# Changes to a minibinder against a Halobaculum zinc finger protein

The target was the small CPxCG-related zinc finger protein from Halobaculum.

Target sequence: MPTCPHCEVDLVVFAVPESLREHAPDGAAAAAICPRCLRVTAADANGVNAGADTDAAFGRVDDAFPRGEGGVAFALLLGKLPKLTLEKPSIAELRERAESAGVDVALTLDRLVGADVEPHFELDRRVSQLDSLLG

Starting binder sequence: SEAELERYRDDPRAFKRWLVRRLGAEEFRRVLNDPTYREILLDDLEEVLEEFGGKGADEAAIRAEIASR

Modelled complex:
């Protein structure tokens, strides 16, 4: 099980469906999110299980973390927030994809700001900036 | 790329050209004309420069070059 080199906790590894791969780190078929600092990195697709196992693993970040393909889109969006303007088109597409899957992105981000996480970036500031940038 | 961005961190004019290429002319013009958008971009650039281990980057020079026409 890969671990976050900064937090020394197990990463949440998830498959990235082909429709979302252009938004994945390095365009990889799998990515990983640290459940403590929220860093999102490319991951090795070997042995990655999709579906229910991925959904349960997202719960390690926060109980209210979105599940399914909406959860994948939301995780990829989180990974881009530290470069909000530079990644704006990707973030806009990921937000649309998550919302189409039933995720209330604004509410979920607000919950995550108050969650038991230690983001590697100023999450609350970036959430406010996202509203200003995308409206 | 990391190597490409590393060569730009000490050359504000080259960095500005890279940024215009990355964003496109229309989006860059918006950054110049909207202080809120500009502030968000500068936060992004701080993240990019930190990935280089780049404590040598002159943020003030980069801000001035971005603001210049």
């Amino acid at each position: 099980m890969p671990t976050c080199p900064h937090c020394e906790v197990d990463l949440v590894v998830f498959a990235v469906p082909e429709s979302l791969r252009e938004h994945a780190p390095d365009g990889a078929a799998a990515a990983a999110i640290c459940p403590r600092c929220l860093r999102v990195t490319a991951a090795d697709a070997n042995g990655v299980n999709a579906g229910a196992d991925t959904d349960a693993a997202f719960g390690r970040v926060d109980d209210a973390f979105p599940r399914g393909e909406g959860g994948v889109a939301f995780a990829l969006l989180l990974g881009k927030l530290p470069k909000l303007t530079l990644e704006k088109p990707s973030i806009a597409e990921l937000r649309e994809r998550a919302e189409s899957a039933g995720v209330d992105v604004a509410l979920t981000l607000d919950r995550l700001v108050g969650a038991d996480v230690e983001p590697h970036f100023e999450l609350d500031r970036r959430v406010s900036q996202l509203d200003s940038l995308l409206g | 790329s990391e190597a490409e961005l590393e060569r730009y961190r000490d050359d504000p004019r080259a960095f500005k050209r890279w940024l215009v290429r990355r964003l496109g002319a229309e989006e860059f013009r918006r950054v110049l004309n909207d202080p809120t958008y500009r502030e968000i971009l500068l936060d992004d650039l701080e993240e990019v420069l930190e990935e280089f281990g780049g404590k040598g980057a002159d943020e003030a020079a980069i801000r001035a070059e971005i603001a210049s026409r």

All structures and binding effects described here are model predictions, and experiments might show something different.

## A67L

The binder's Ala67, in helix 5, had no consistent contact with the target. When A67L was introduced into the starting sequence, predicted binding improved greatly. Leu67 made no consistent contact either, and the binder's Leu41 lost its packing against the target's Leu86, so the contacts did not explain the gain. A67L was carried forward in the parent sequence, the best design so far, on which each new candidate was built.

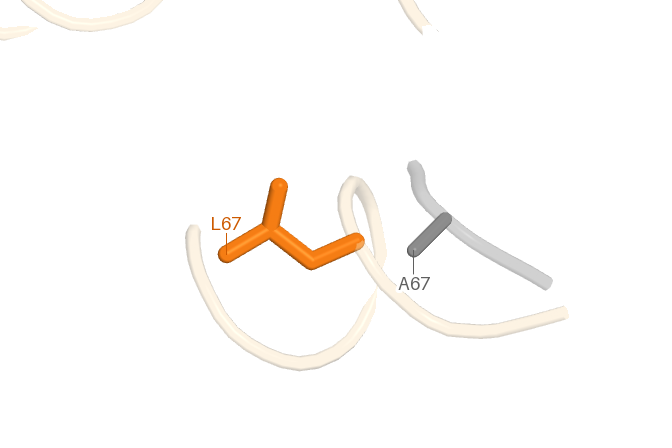
A67L, with the old side chain in gray and the new in orange; target residues, blue in close-ups, are too distant to appear here. The close-ups each come from a single predicted structure, whose polar contacts are dashed; the text counts only contacts that most of the models share.

## L23W

Leu23, in the binder's helix 2, rested against the target's Thr85 and Leu86. With L23W in place, predicted binding fell sharply. The candidate could not be placed reliably on the target, possibly because the indole ring was too bulky for a space that suited leucine. Leu23 was retained.

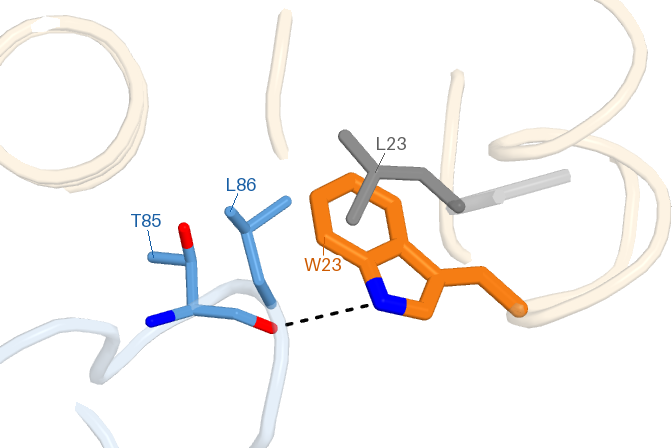
L23W beside the target's Thr85 and Leu86.

## V48F

Val48, in the binder's helix 4, lay against the target's Lys83. The modelled interaction of the V48F candidate was weaker than that of the parent sequence. Phe48 still touched Lys83, but the binder's Glu47 no longer did, suggesting that the ring crowded its neighbor. The change was dropped.

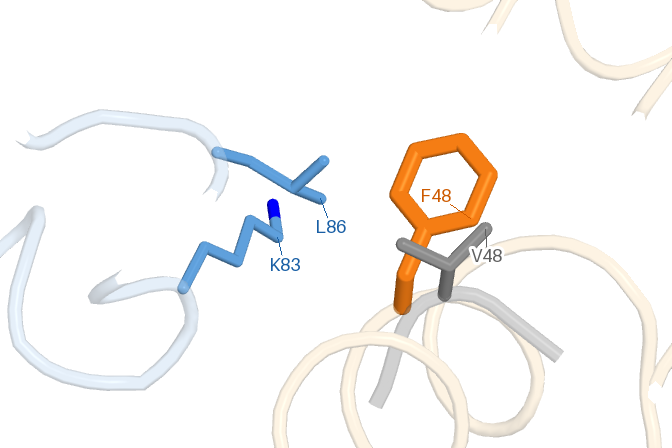
V48F with the target's Lys83 and Leu86.

## Y8Q

The binder was altered by Y8Q, at a helix 1 tyrosine with no lasting target contact. Its predicted grip loosened greatly, and Tyr8 stayed.

The binder's Asp44 lost its packing against the target's Thr85 and Leu86 and its hydrogen bond to the Leu86 backbone. The binder's Ile40 and Val48 gained contact with the target's Leu133 and Leu86, respectively, while its Glu51 approached the target's like-charged Glu87. Tyrosine may have supported the fold that positioned helix 4.

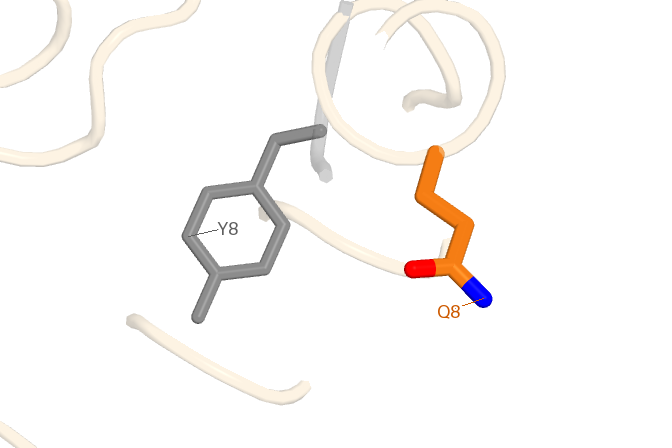
Y8Q, with the old binder superimposed on the new pose and no target residue near enough to draw.

## L19M/D43Q

The binder's Leu19, in helix 2, only grazed the target's Leu86. Its Asp43, in helix 4, formed a salt bridge with the target's Arg125 and a hydrogen bond with Gln129. L19M/D43Q was predicted to be strongly unfavorable and was discarded.

Met19 and the binder's Leu41 now packed against Leu86, and the binder's Val31 and the Leu41 backbone gained contacts with the target's Thr85. Gln43 kept the hydrogen bond but lost the salt bridge. The missing charge may have outweighed the added contacts, although neither change was tried alone.

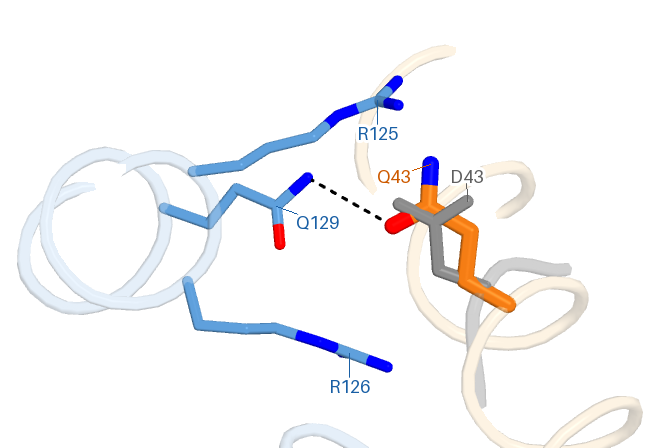
D43Q with the target's Arg125, Arg126 and Gln129.

## L41Y

Leu41, in the binder's helix 4, touched the target's Thr85. Engineered into the parent sequence, L41Y loosened predicted binding considerably. No dependable bound arrangement emerged. A long, rigid aromatic side chain probably fitted poorly so close to the target's loop, and leucine was kept.

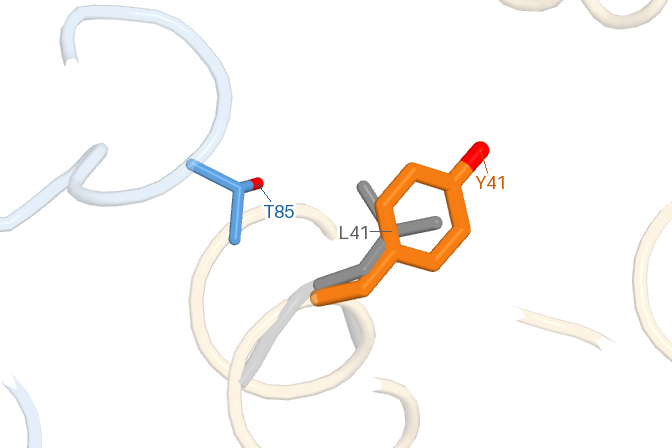
L41Y next to the target's Thr85.

## I40K

Ile40, in the binder's helix 4, packed against the target's Leu84 and Gln129. When I40K was introduced into the parent sequence, predicted binding declined steeply. The binder's position on the target became uncertain. Lysine likely suited this partly hydrophobic patch poorly, since it replaced a branched, nonpolar side chain with a flexible, charged one. The change was not adopted.

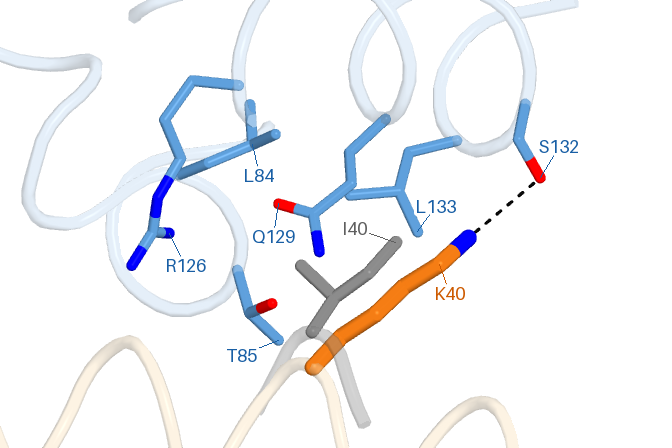
I40K among the target's Leu84, Arg126, Gln129 and Leu133.

## D44N

Asp44, in the binder's helix 4, nestled against the target's Lys83 through Leu86. It hydrogen-bonded to the backbone of Leu84, Thr85 and Leu86 and to the Thr85 side chain, and formed a salt bridge with the target's Arg126. With D44N in place, predicted binding fell.

Asn44 was left with hydrogen bonds to the target's Leu84 backbone and Gln129, and the surrounding packing rearranged. Asparagine is about the size of aspartate but is neutral and swaps an acceptor oxygen for a donor group, so the site appeared to prefer a carboxylate. Asp44 remained.

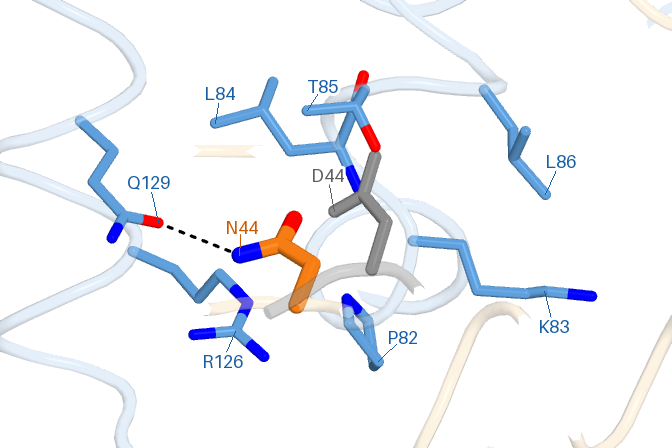
D44N with the target's Pro82 through Leu86, Arg126 and Gln129.

## E50R

Glu50, in the binder's helix 4, made no persistent contact with the target. The modelled interaction of the E50R candidate gained strength over that of the parent sequence. Arg50 also lacked a regular partner, and the binder's Asp44 lost its hydrogen bond to the side chain of the target's Thr85, leaving the gain unexplained by contacts. E50R joined A67L in the parent sequence.

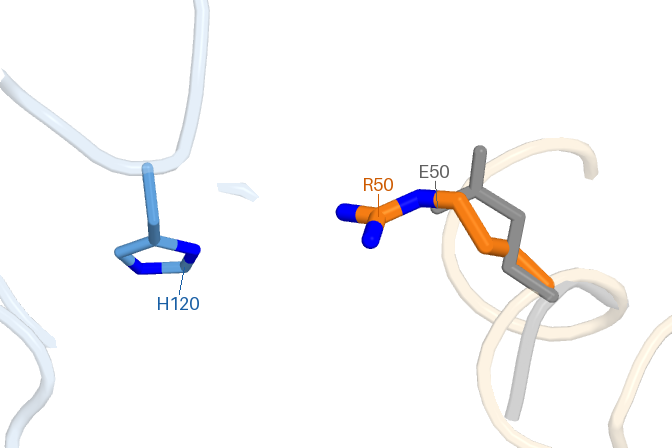
E50R with the target's His120.

## I40Q

The binder was altered by I40Q, replacing the isoleucine that lay against the target's Leu84 and Gln129. Its computed grip became much looser. Gln40 touched Gln129 but not Leu84, suggesting, as lysine had, that isoleucine's nonpolar shape mattered here. The parent sequence was unchanged.

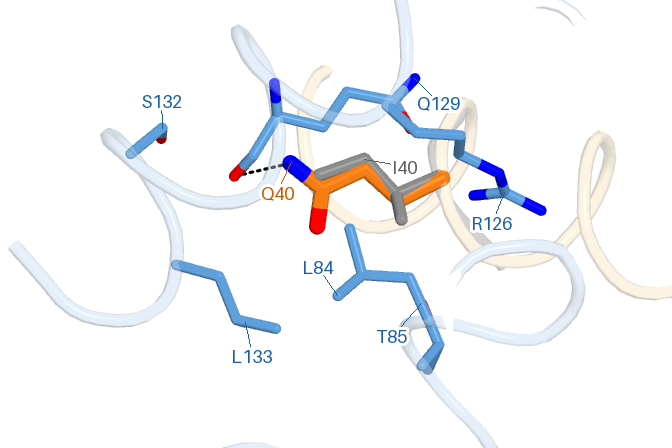
I40Q with the target's Leu84, Thr85, Gln129 and Leu133.

## D44M/E51Y

The binder's Asp44 held the target's backbone from Leu84 to Leu86 and paired with Arg126. Its Glu51, further along helix 4, formed a salt bridge with the target's Lys83. The predicted effect of D44M/E51Y was highly unfavorable, and no trustworthy complex was obtained. Removing both carboxylates probably cost both salt bridges and the backbone hydrogen bonds, but the two effects could not be separated. Neither change was kept.

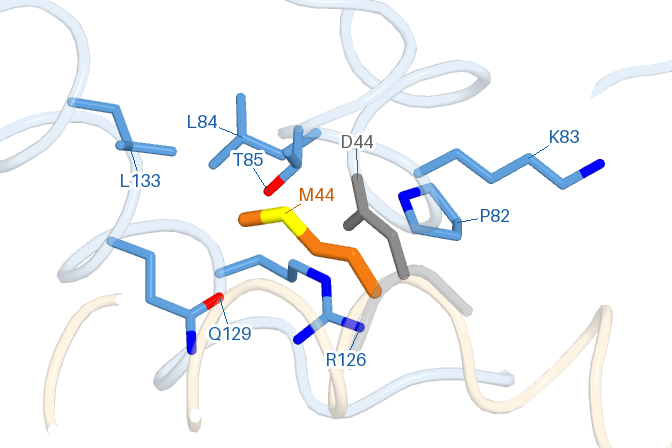
D44M with the target's Pro82 through Thr85, Arg126 and Gln129.

## D43E

The binder's Asp43 engaged the target's Arg125 and Gln129. Built into the parent sequence, D43E weakened predicted binding and was set aside. Glu43 preserved both the salt bridge and the hydrogen bond, and the binder's Asp44 regained its bond to the target's Thr85 side chain. These contacts did not account for the decline, though the longer, more flexible glutamate may have cost more to hold in place.

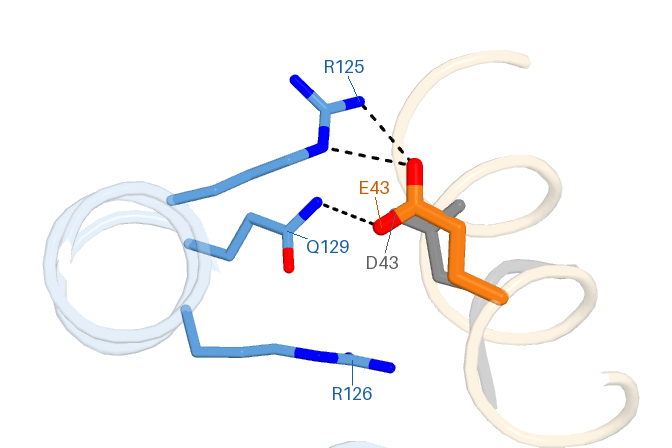
D43E beside the target's Arg125, Arg126 and Gln129.

## D44S

The binder's Asp44 linked the target's Lys83 to Leu86 stretch with Arg126. When D44S was introduced, predicted binding declined markedly. Ser44 still hydrogen-bonded to the target's backbone at Leu84 and Thr85, but lost the Leu86 bond and the salt bridge. New contacts from the binder's Asp43 and Leu45 apparently could not make up for the missing carboxylate, and aspartate was retained.

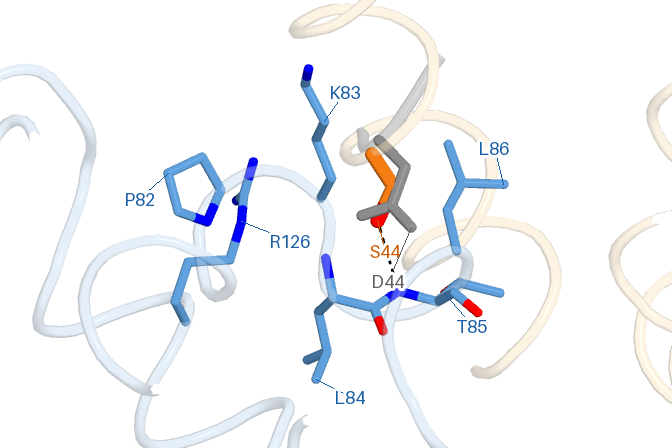
D44S with the target's Pro82 through Leu86 and Arg126.

## A25E/L45V

Neither the binder's Ala25, in helix 3, nor its Leu45, in helix 4, contacted the target consistently. With A25E/L45V in place, predicted binding rose. The new residues also made no lasting contact, and the only addition was that the binder's Arg50 came near the target's like-charged Arg39. That offered no explanation, and neither change could be credited alone. Both entered the parent sequence.

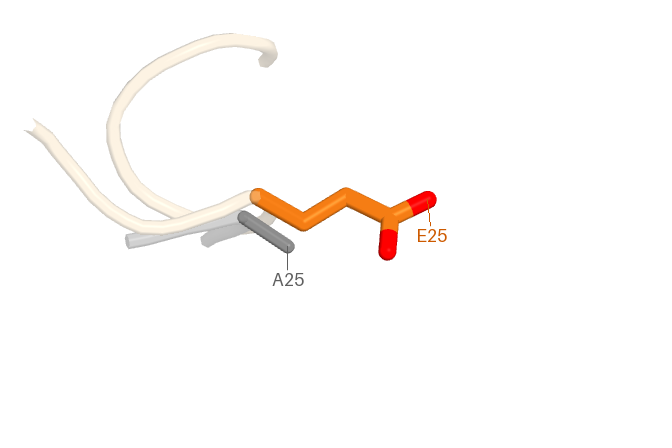
A25E, with no target residue close enough to be shown.

## Y37E/D44H

In the binder's helix 4, Tyr37 leaned on the target's Leu133, while Asp44 bound the target's Leu84 to Leu86 backbone and Arg126. The modelled interaction of the Y37E/D44H candidate was far weaker than that of the parent sequence, and its binding mode was unresolved. Loss of the carboxylate at position 44 was a plausible cause, though loss of the aromatic packing may have contributed. Both changes were discarded.

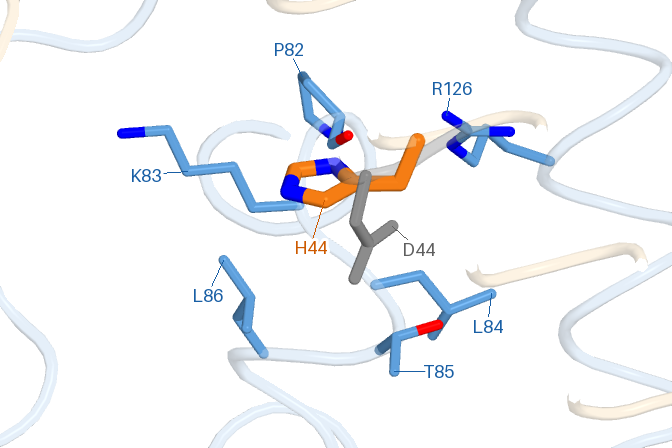
D44H beside the target's Pro82 through Leu86 and Arg126.

## I40L

The binder was altered by I40L, at an isoleucine that now touched the target's Leu84, Gln129 and Leu133. Its predicted grip loosened greatly, and Ile40 stayed.

Of those partners, Leu40 kept only Gln129. The binder's Tyr37 gained a hydrogen bond to the target's Ser132, but its Asp43 lost the bond to Gln129 and its Leu23 came away from the target's Thr85. Leucine, like glutamine, missed Leu84, so isoleucine's beta-branched shape seemed to matter beyond hydrophobicity alone.

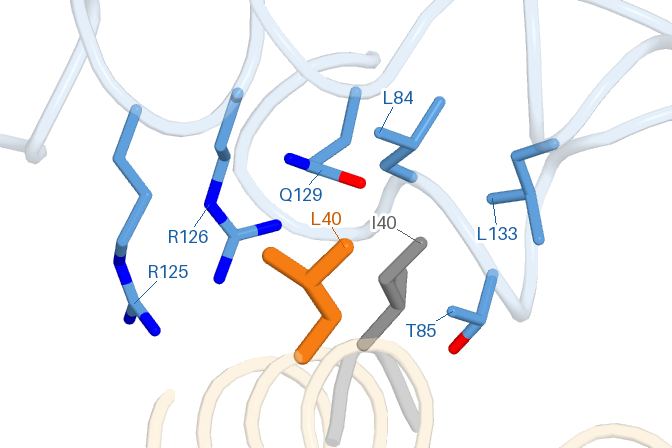
I40L with the target's Leu84, Thr85, Gln129 and Leu133.

## A25E/L45V/E50R/A67L

The best design overall combined these four changes and was predicted to bind far better than the starting binder, with a confidently modelled interface.

Final binder sequence: SEAELERYRDDPRAFKRWLVRRLGEEEFRRVLNDPTYREILLDDVEEVLREFGGKGADEAAIRAEILSR

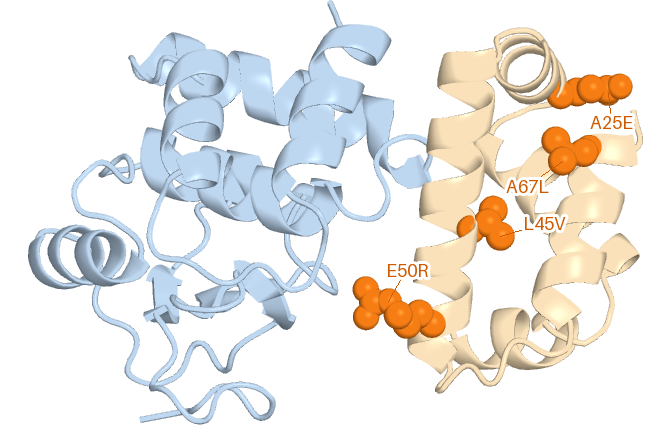
The whole final complex, with the target in pale blue, the binder in pale orange and the side chains changed by A25E/L45V/E50R/A67L as orange spheres.

## What the predictions favored

The predictions favored a binder whose helix 4 lay against both the target's Pro82 to Leu86 stretch and its helix bearing Arg125, Arg126, Gln129 and Leu133. Binder position 44 called for aspartate, which could accept backbone hydrogen bonds while pairing with the target's Arg126. Position 43 did best with aspartate facing the target's Arg125, and position 40 with isoleucine reaching the target's Leu84. Even the conservative D44N, D43E and I40L weakened predicted binding.

Around these, the models preferred aliphatic side chains to larger aromatic ones: the binder's Leu23 and Leu41 at the target's Thr85, and its Val48 at the target's Lys83. The binder's Trp18 and Tyr37 added packing, and its Arg22, Glu27, Glu39 and Glu51 paired with the target's Glu87, Lys88, Arg125 and Lys83, respectively, though none of these binder positions was tested alone.

The predictions argued against removing interface carboxylates, enlarging the aliphatic contacts or assuming that a residue away from the interface, such as the binder's Tyr8, was dispensable. Every predicted gain came from keeping the contact residues and changing positions that had no consistent contact with the target.